# A nanobody on the helical face of VapC

The surface covered by this nanobody lies on the bacterial ribonuclease VapC. It is a mostly helical face, with a patch of hydrophobic side chains bordered by arginines.

Target sequence: MVFVDTSALYALLDRDDAHHQEAAQAFVDLLRRRVRLHTHAYVVVESFALVQRRLGMEAARVLAHDLLGVVRVAPVDEGLHQAALTATLASGRRDVSLVDWTSFLFMRDRKIEKAFAYDAHFWEQGFKPVQENHG

Starting nanobody: EVQLLESGGGLVQPGGSLRLSCAASGRVSSINNLAWFRQAPGKERELVSEITKDGKLDYADSVKGRFTISRDNSKNTLYLQMNSLKPEDTAVYYCNAWKITSDQLHFYWGQGTLVTVSS

Modelled complex:
């Protein structure tokens, strides 16, 4: 299983993103290897807000219909929400968002070790990047 | 700018056969790969089979030897011949096309066709 972060979804959609080409290749390789792709509702909301504002509605349609069609989106239940909110406030770090903490706790609860992401906070938390060569 | 339309789904008994078709229209000459995905109730879509621009074939292990992907370039049509069908093959089957241009990955989906394998 691989967790899909906003930074990867955005990189796939924004051709000017420094990671665009890398993300496109990684995404196709993940699909060909039949890797199960997971995310949660807060990533989806964050991704839509960002994509609508920066890239427009054509990109938002691609996100909704084309990319999220192969990603399993889990709801964020009350327990995960409260745990993530507590972690956000206790950490006191302005640069690690509620969505990030939701993602880290989601991954730990589900025992997901790898993230498809271009956000260093995932590595700081001990998660690993997606790699086609060794997994 | 690419439209995909699936057909050929239906109800079939275990051990039976179906042939799915996917008619592609629009800017089809720019498509790199064509594929079939399927989605069982309560599950994510999974890649069933792919045929690349250069003609390489790929199959999920669960369908190898039973399913055959092919295409007819003169009709811009993708096929999936499904033999020896099992109840676990029950799903909505989606035709998929993708391309990577110098600037962007594009995915295109059909609306899906339902295959039900039951007695």
């Amino acid at each position: 299983m691989v967790f899909v972060d906003t930074s990867a979804l955005y990189a796939l959609l924004d051709r000017d993103d420094a990671h665009h080409q890398e993300a496109a290749q990684a995404f196709v390789d993940l699909l060909r290897r039949r890797v199960r792709l997971h995310t949660h509702a807060y990533v989806v909301v964050e991704s839509f807000a960002l994509v609508q504002r920066r890239l427009g509605m054509e990109a938002a349609r691609v996100l909704a219909h084309d990319l999220l069609g192969v990603v399993r989106v889990a709801p964020v239940d009350e327990g995960l929400h409260q745990a993530a909110l507590t972690a956000t406030l206790a950490s006191g770090r302005r640069d690690v968002s509620l969505v990030d903490w939701t993602s880290f706790l989601f991954m730990r609860d589900r025992k997901i070790e790898k993230a498809f992401a271009y956000d260093a906070h995932f590595w700081e938390q001990g998660f690993k990047p997606v790699q086609e060569n060794h997994g | 700018e690419v439209q995909l339309l699936e057909s050929g789904g239906g109800l079939v008994q275990p051990g039976g056969s179906l042939r799915l078709s996917c008619a592609a229209s629009g800017r089809v000459s720019s498509i790199n790969n064509l594929a079939w995905f399927r989605q069982a109730p309560g599950k994510e879509r999974e890649l069933v089979s792919e045929i690349t621009k250069d003609g390489k074939l790929d199959y999920a292990d669960s369908v190898k030897g039973r399913f055959t992907i092919s295409r007819d370039n003169s009709k811009n049509t993708l096929y999936l011949q499904m033999n020896s069908l099992k109840p676990e093959d029950t799903a909505v089957y989606y035709c998929n096309a993708w391309k990577i241009t110098s600037d962007q990955l594009h995915f295109y989906w059909g609306q899906g066709t339902l295959v039900t394998v039951s007695s």

Residues are numbered sequentially along each chain, not by an antibody scheme. All structures and binding outcomes here were computed, and none was measured.

At the start, the binder's CDR3 loop lay across the target's Phe27, Val28 and Leu31, while its CDR2 carboxylates paired with the target's Arg32 and Arg34. Each trial made a change in the binder's best design so far, called the parent.

## CDR2 and the CDR3 loop

In trial 1, Y59Q reduced predicted target engagement relative to the parent. The binder's Tyr59, in CDR2, only grazed the target's Arg34, yet with glutamine the complex could not be modelled confidently. The ring may have mattered more to the nanobody's own structure than to the contact.

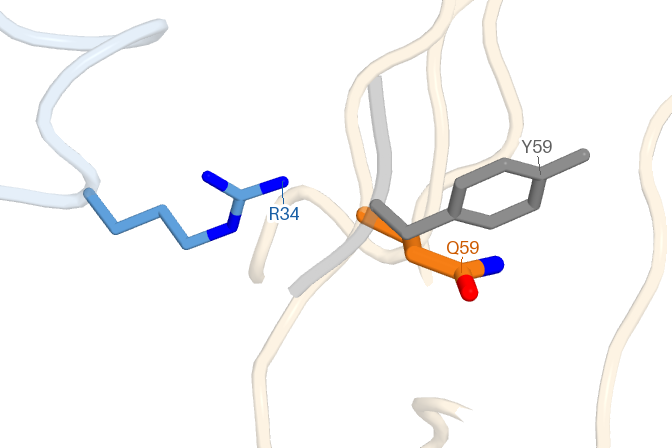
Y59Q beside the target's Arg34, with the old side chain in gray, the new one in orange and target residues in blue. Dashes in these pictures mark polar contacts in a single prediction; the discussion ignores those that don't recur across predictions.

Trial 2 examined T101D, and the predicted result was a gain in binding over the parent. Neither threonine nor aspartate at this CDR3 position touched the target consistently, so the contacts offered no explanation, though a negative charge might suit an arginine-rich surface. The variant became the parent.

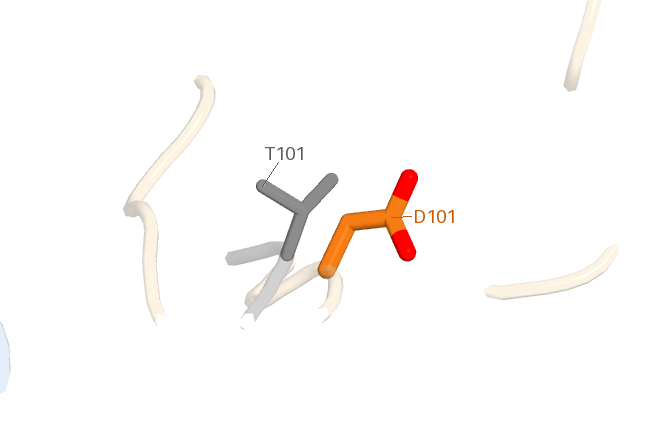
T101D, with no target residue near enough to draw.

The modelled interaction of the D58S variant, in trial 3, lost a great deal of strength. The binder's Asp58, in CDR2, had formed a salt bridge with the target's Arg34. Serine has no charge to offer an arginine, which probably explains why no reliable pose emerged.

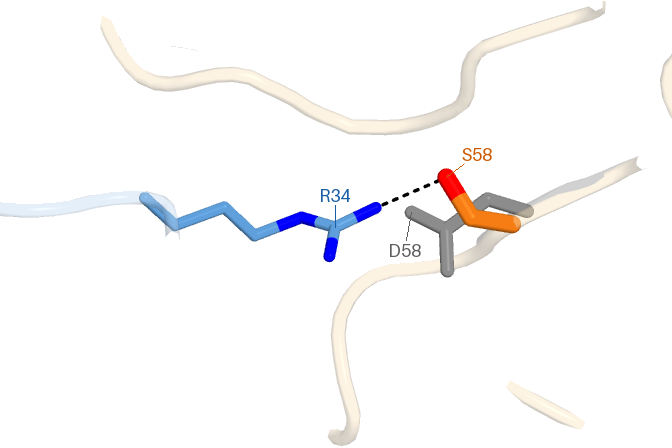
D58S and the target's Arg34.

Benchmarked against the parent, H106L ranked about equally for predicted binding in trial 4. Neither side chain at this CDR3 position held a contact with the target. Elsewhere, the binder's Glu50 stopped packing against the target's Arg32, at no evident cost. The parent was kept.

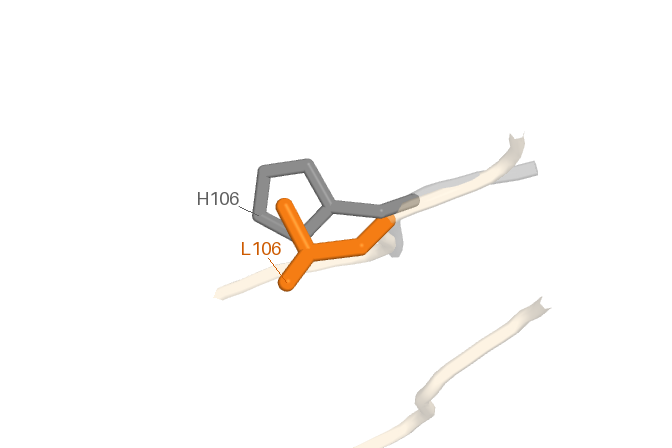
H106L, with no target residue in close range.

## Loop positions off the main contacts

In trial 5, K53R sharply reduced predicted engagement. The binder's Lys53, in CDR2, had no lasting contact with the target, and arginine preserved its charge, yet the variant could not be placed with confidence. The contacts did not account for this.

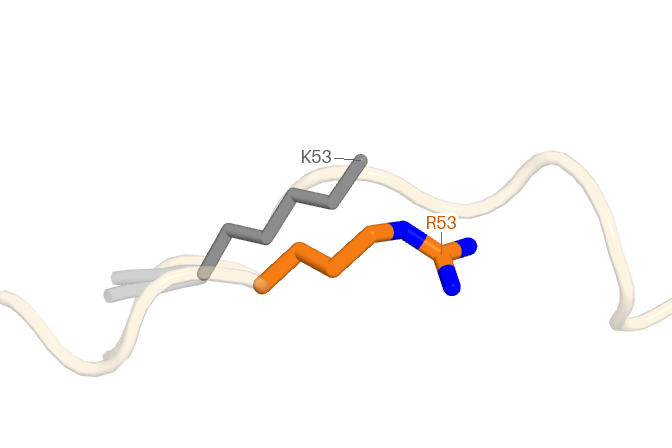
K53R, with no target residue nearby to show.

For I100L, in trial 6, the computed result was a loss of binding relative to the parent. The binder's Ile100 sat near the target's Ala24, Gln25 and Val28 without engaging them steadily, and leucine left the pose uncertain. Isoleucine branches closer to the backbone, which may have helped shape CDR3.

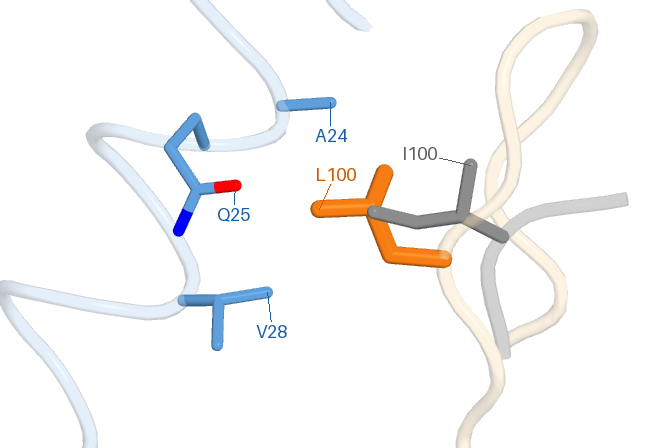
I100L near the target's Ala24, Gln25 and Val28.

The predicted interaction weakened greatly with L34M in trial 7. The binder's Leu34, in CDR1, made no persistent target contact, and methionine gave no dependable pose. This position usually points into a nanobody's core, so disturbed internal packing is a possible cause.

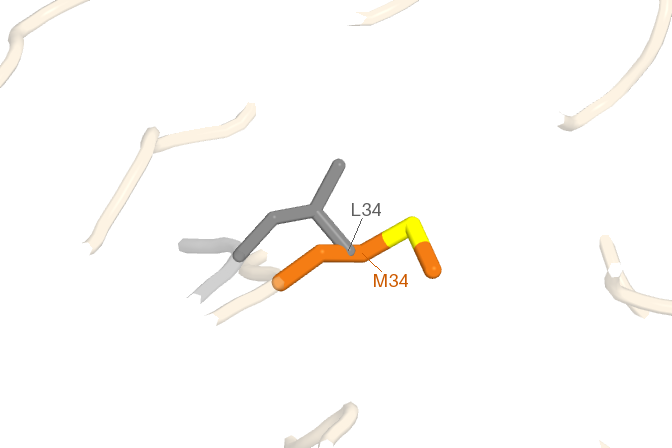
L34M, with no target residue close enough to appear.

## The hydrophobic patch and the Arg34 edge

Against the parent, F107M ranked far lower for predicted binding in trial 8. The binder's Phe107, in CDR3, had rested on the target's Phe27 and Leu31, whereas the methionine variant found no convincing pose. A flexible chain, although hydrophobic, apparently could not replace a flat, rigid ring.

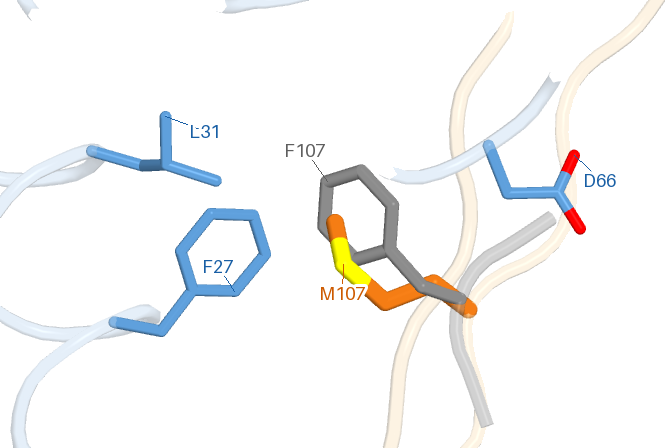
F107M laid onto the earlier design's pose, with the target's Phe27, Leu31 and Asp66.

Trial 9 repeated Y59Q, now on the parent carrying Asp101, and predicted engagement fell steeply. Again the tyrosine had only brushed the target's Arg34, and again glutamine left the placement unresolved. So light a contact hardly explained the loss.

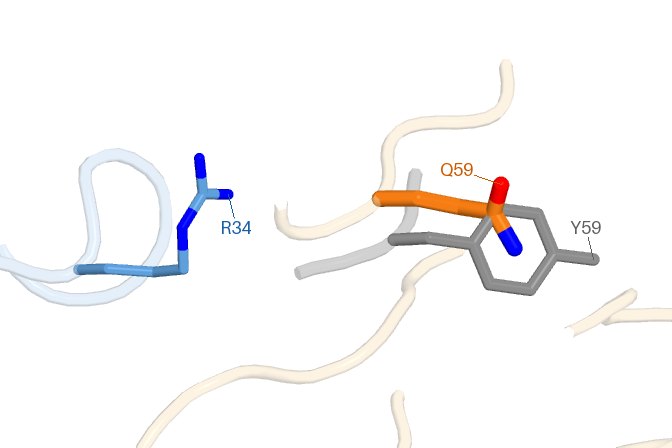
Y59Q next to the target's Arg34.

Trial 10 examined L105I, and the modelled result was a large loss of binding. The binder's Leu105, in CDR3, had packed against the target's Ala24 and Phe27, but isoleucine yielded no trustworthy pose. The two are equal in size and both hydrophobic, which points to shape as the problem.

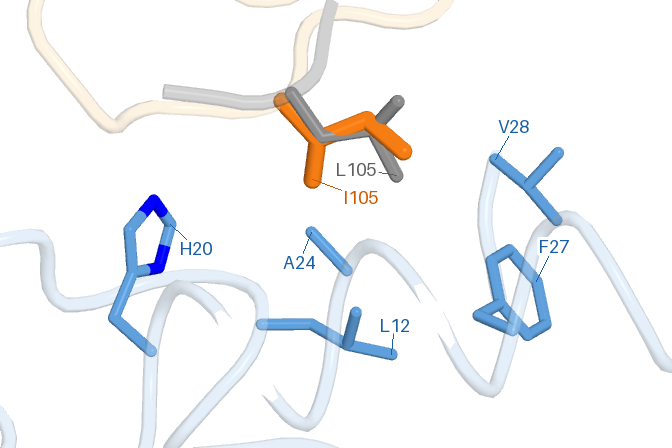
L105I among the target's Leu12, His20, Ala24, Phe27 and Val28.

The computed interaction of the D58Y variant, in trial 11, was much weaker than the parent's. Tyrosine removed the charge behind the salt bridge to the target's Arg34, and no clear pose remained. Aromatic rings can stack on arginine, but nothing suggested that this compensated.

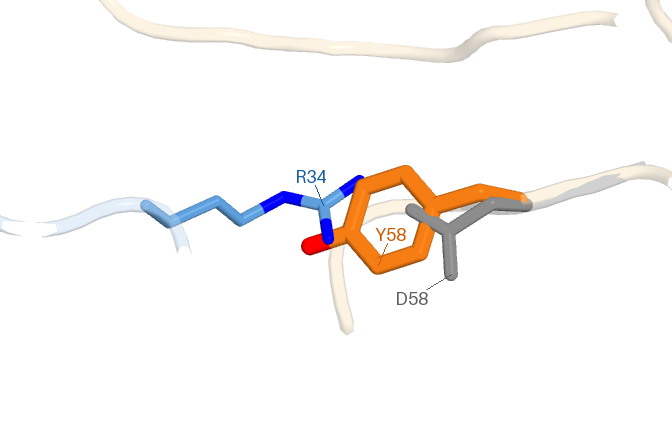
D58Y superimposed on the earlier design's pose, beside the target's Arg34.

Benchmarked in trial 12, D58W ranked far below the parent for predicted binding. It also gave up the salt bridge to the target's Arg34 and lacked a credible pose. With small and large neutral replacements faring alike, the missing charge was the likeliest common cause.

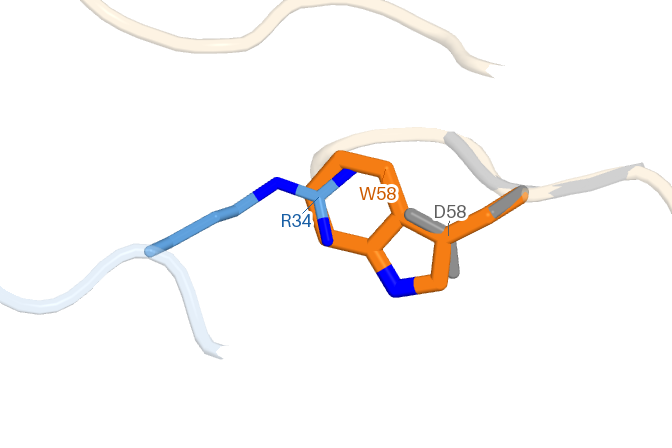
D58W overlaid on the earlier design's pose, beside the target's Arg34.

In trial 13, F107K greatly reduced predicted engagement. Lysine put a charge where the binder's ring had covered the target's Phe27 and Leu31, and the pose became unreliable. The target's Asp66 was nearby, but any attraction to it seemingly could not repay the lost packing.

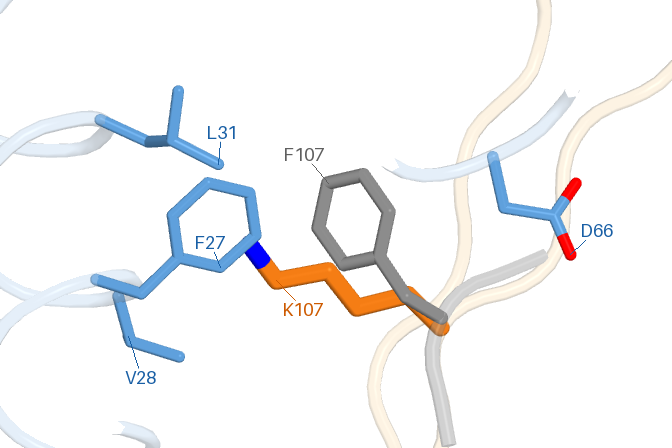
F107K laid onto the earlier design's pose, with the target's Phe27, Val28, Leu31 and Asp66.

## Side-chain size along the target's helix

For W98F, in trial 14, the predicted result was a large loss of binding. The binder's Trp98, in CDR3, had lain against the target's Val28 and Arg32, while phenylalanine gave no settled pose. The smaller ring may have been unable to span both the valine and the arginine.

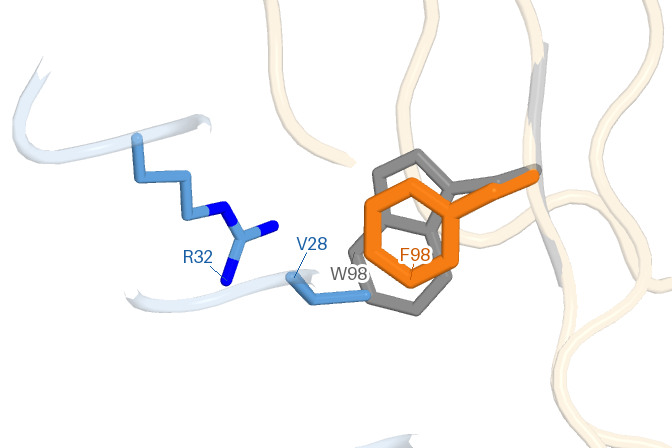
W98F placed on the earlier design's pose, with the target's Val28 and Arg32.

The modelled interaction lost much of its strength with F107W in trial 15. Tryptophan kept an aromatic ring at the position facing the target's Phe27 and Leu31, yet the complex was no longer confidently predicted. Together with methionine and lysine, this suggested a site closely fitted to phenylalanine.

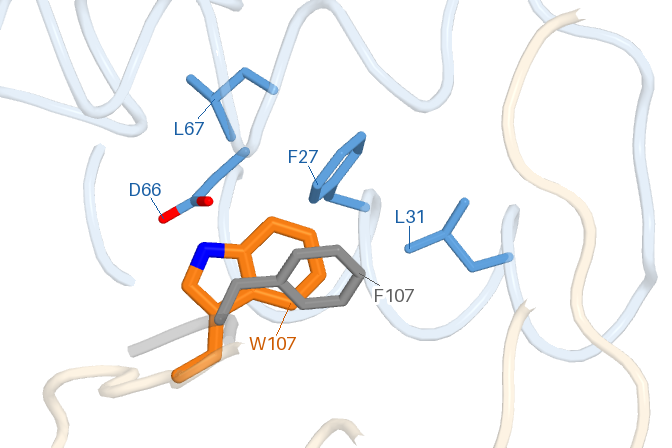
F107W among the target's Phe27, Leu31, Asp66 and Leu67.

Compared with the parent, L105F ranked far higher for predicted binding in trial 16. Phenylalanine kept leucine's packing on the target's Ala24 and Phe27, reached Leu12 and Val28 as well, and made a backbone hydrogen bond with His20. The ring probably filled hydrophobic space that leucine had left open. Elsewhere, the binder's Leu47 gained packing on the target's Arg32, and its Asp101 gained a backbone hydrogen bond with the target's Gln21. This variant became the parent.

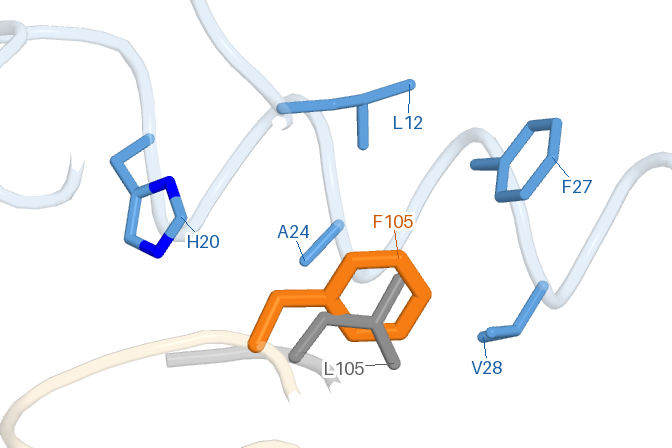
L105F among the target's Leu12, His20, Ala24, Phe27 and Val28.

## The Arg34 rim and the site beside Phe27

In trial 17, Y59I left predicted engagement comparable to the parent's. Isoleucine skimmed the target's Arg34 as tyrosine had, although the binder's Ile100 lost its packing on the target's Gln25. Hydrophobic character may matter more here than a ring, though glutamine had been tried on different parents. The change was not carried forward.

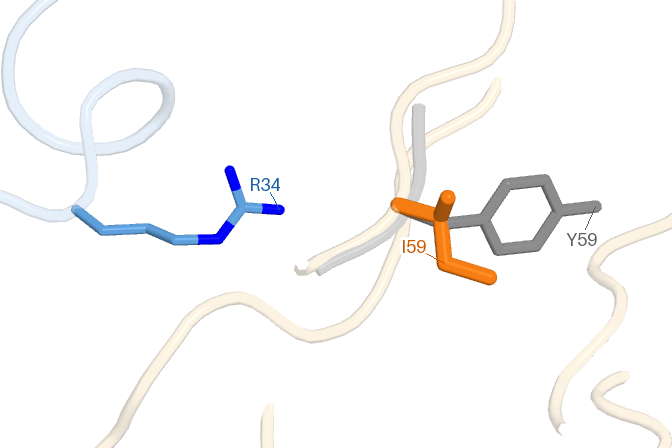
Y59I beside the target's Arg34.

Trial 18 examined F105N, and the computed result was a large loss of binding. Asparagine held none of the ring's contacts, as might be expected of a small polar group at a hydrophobic site. The binder's Phe107 picked up the target's Val28 but lost Asp66, and the binder's Gln104 stopped packing on the target's Arg15. The parent stood.

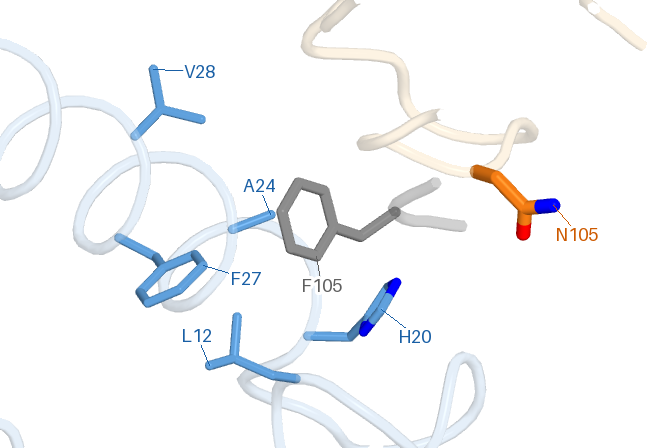
F105N with the target's Leu12, His20, Ala24, Phe27 and Val28.

## What this face of VapC wants

The best design carried T101D and L105F. It ranked far above the start for predicted binding, with a moderately confident modelled interface.

Final nanobody: EVQLLESGGGLVQPGGSLRLSCAASGRVSSINNLAWFRQAPGKERELVSEITKDGKLDYADSVKGRFTISRDNSKNTLYLQMNSLKPEDTAVYYCNAWKIDSDQFHFYWGQGTLVTVSS

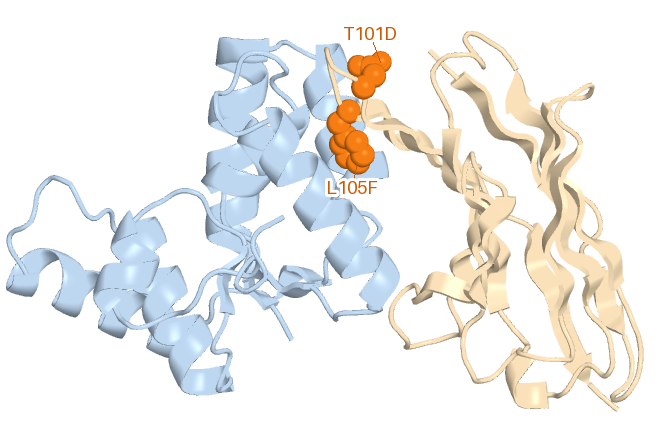
The whole final complex, with the target in pale blue, the binder in pale orange and the side chains changed by T101D and L105F as orange spheres.

The predictions favored well-fitted aromatic side chains in CDR3: Phe105 against the target's Leu12, Ala24, Phe27 and Val28, Phe107 against its Phe27 and Leu31, and Trp98 across its Val28 and Arg32. A larger ring helped at binder position 105 but hurt at 107, so each site needed its own shape.

At the charged border, the models favored the binder's Asp58 opposite the target's Arg34. The binder's Glu50 paired with the target's Arg32, and its framework Trp109 lay on the target's Asp66 and Val70, though neither was varied. Aspartate was preferred to threonine at binder position 101, for reasons that remained unclear.

The predictions argued against neutralizing the binder's Asp58, putting polar side chains on the hydrophobic patch, or placing glutamine at binder position 59. They also favored leaving the binder's Leu34, Lys53 and Ile100 alone, since even conservative changes there weakened predicted binding.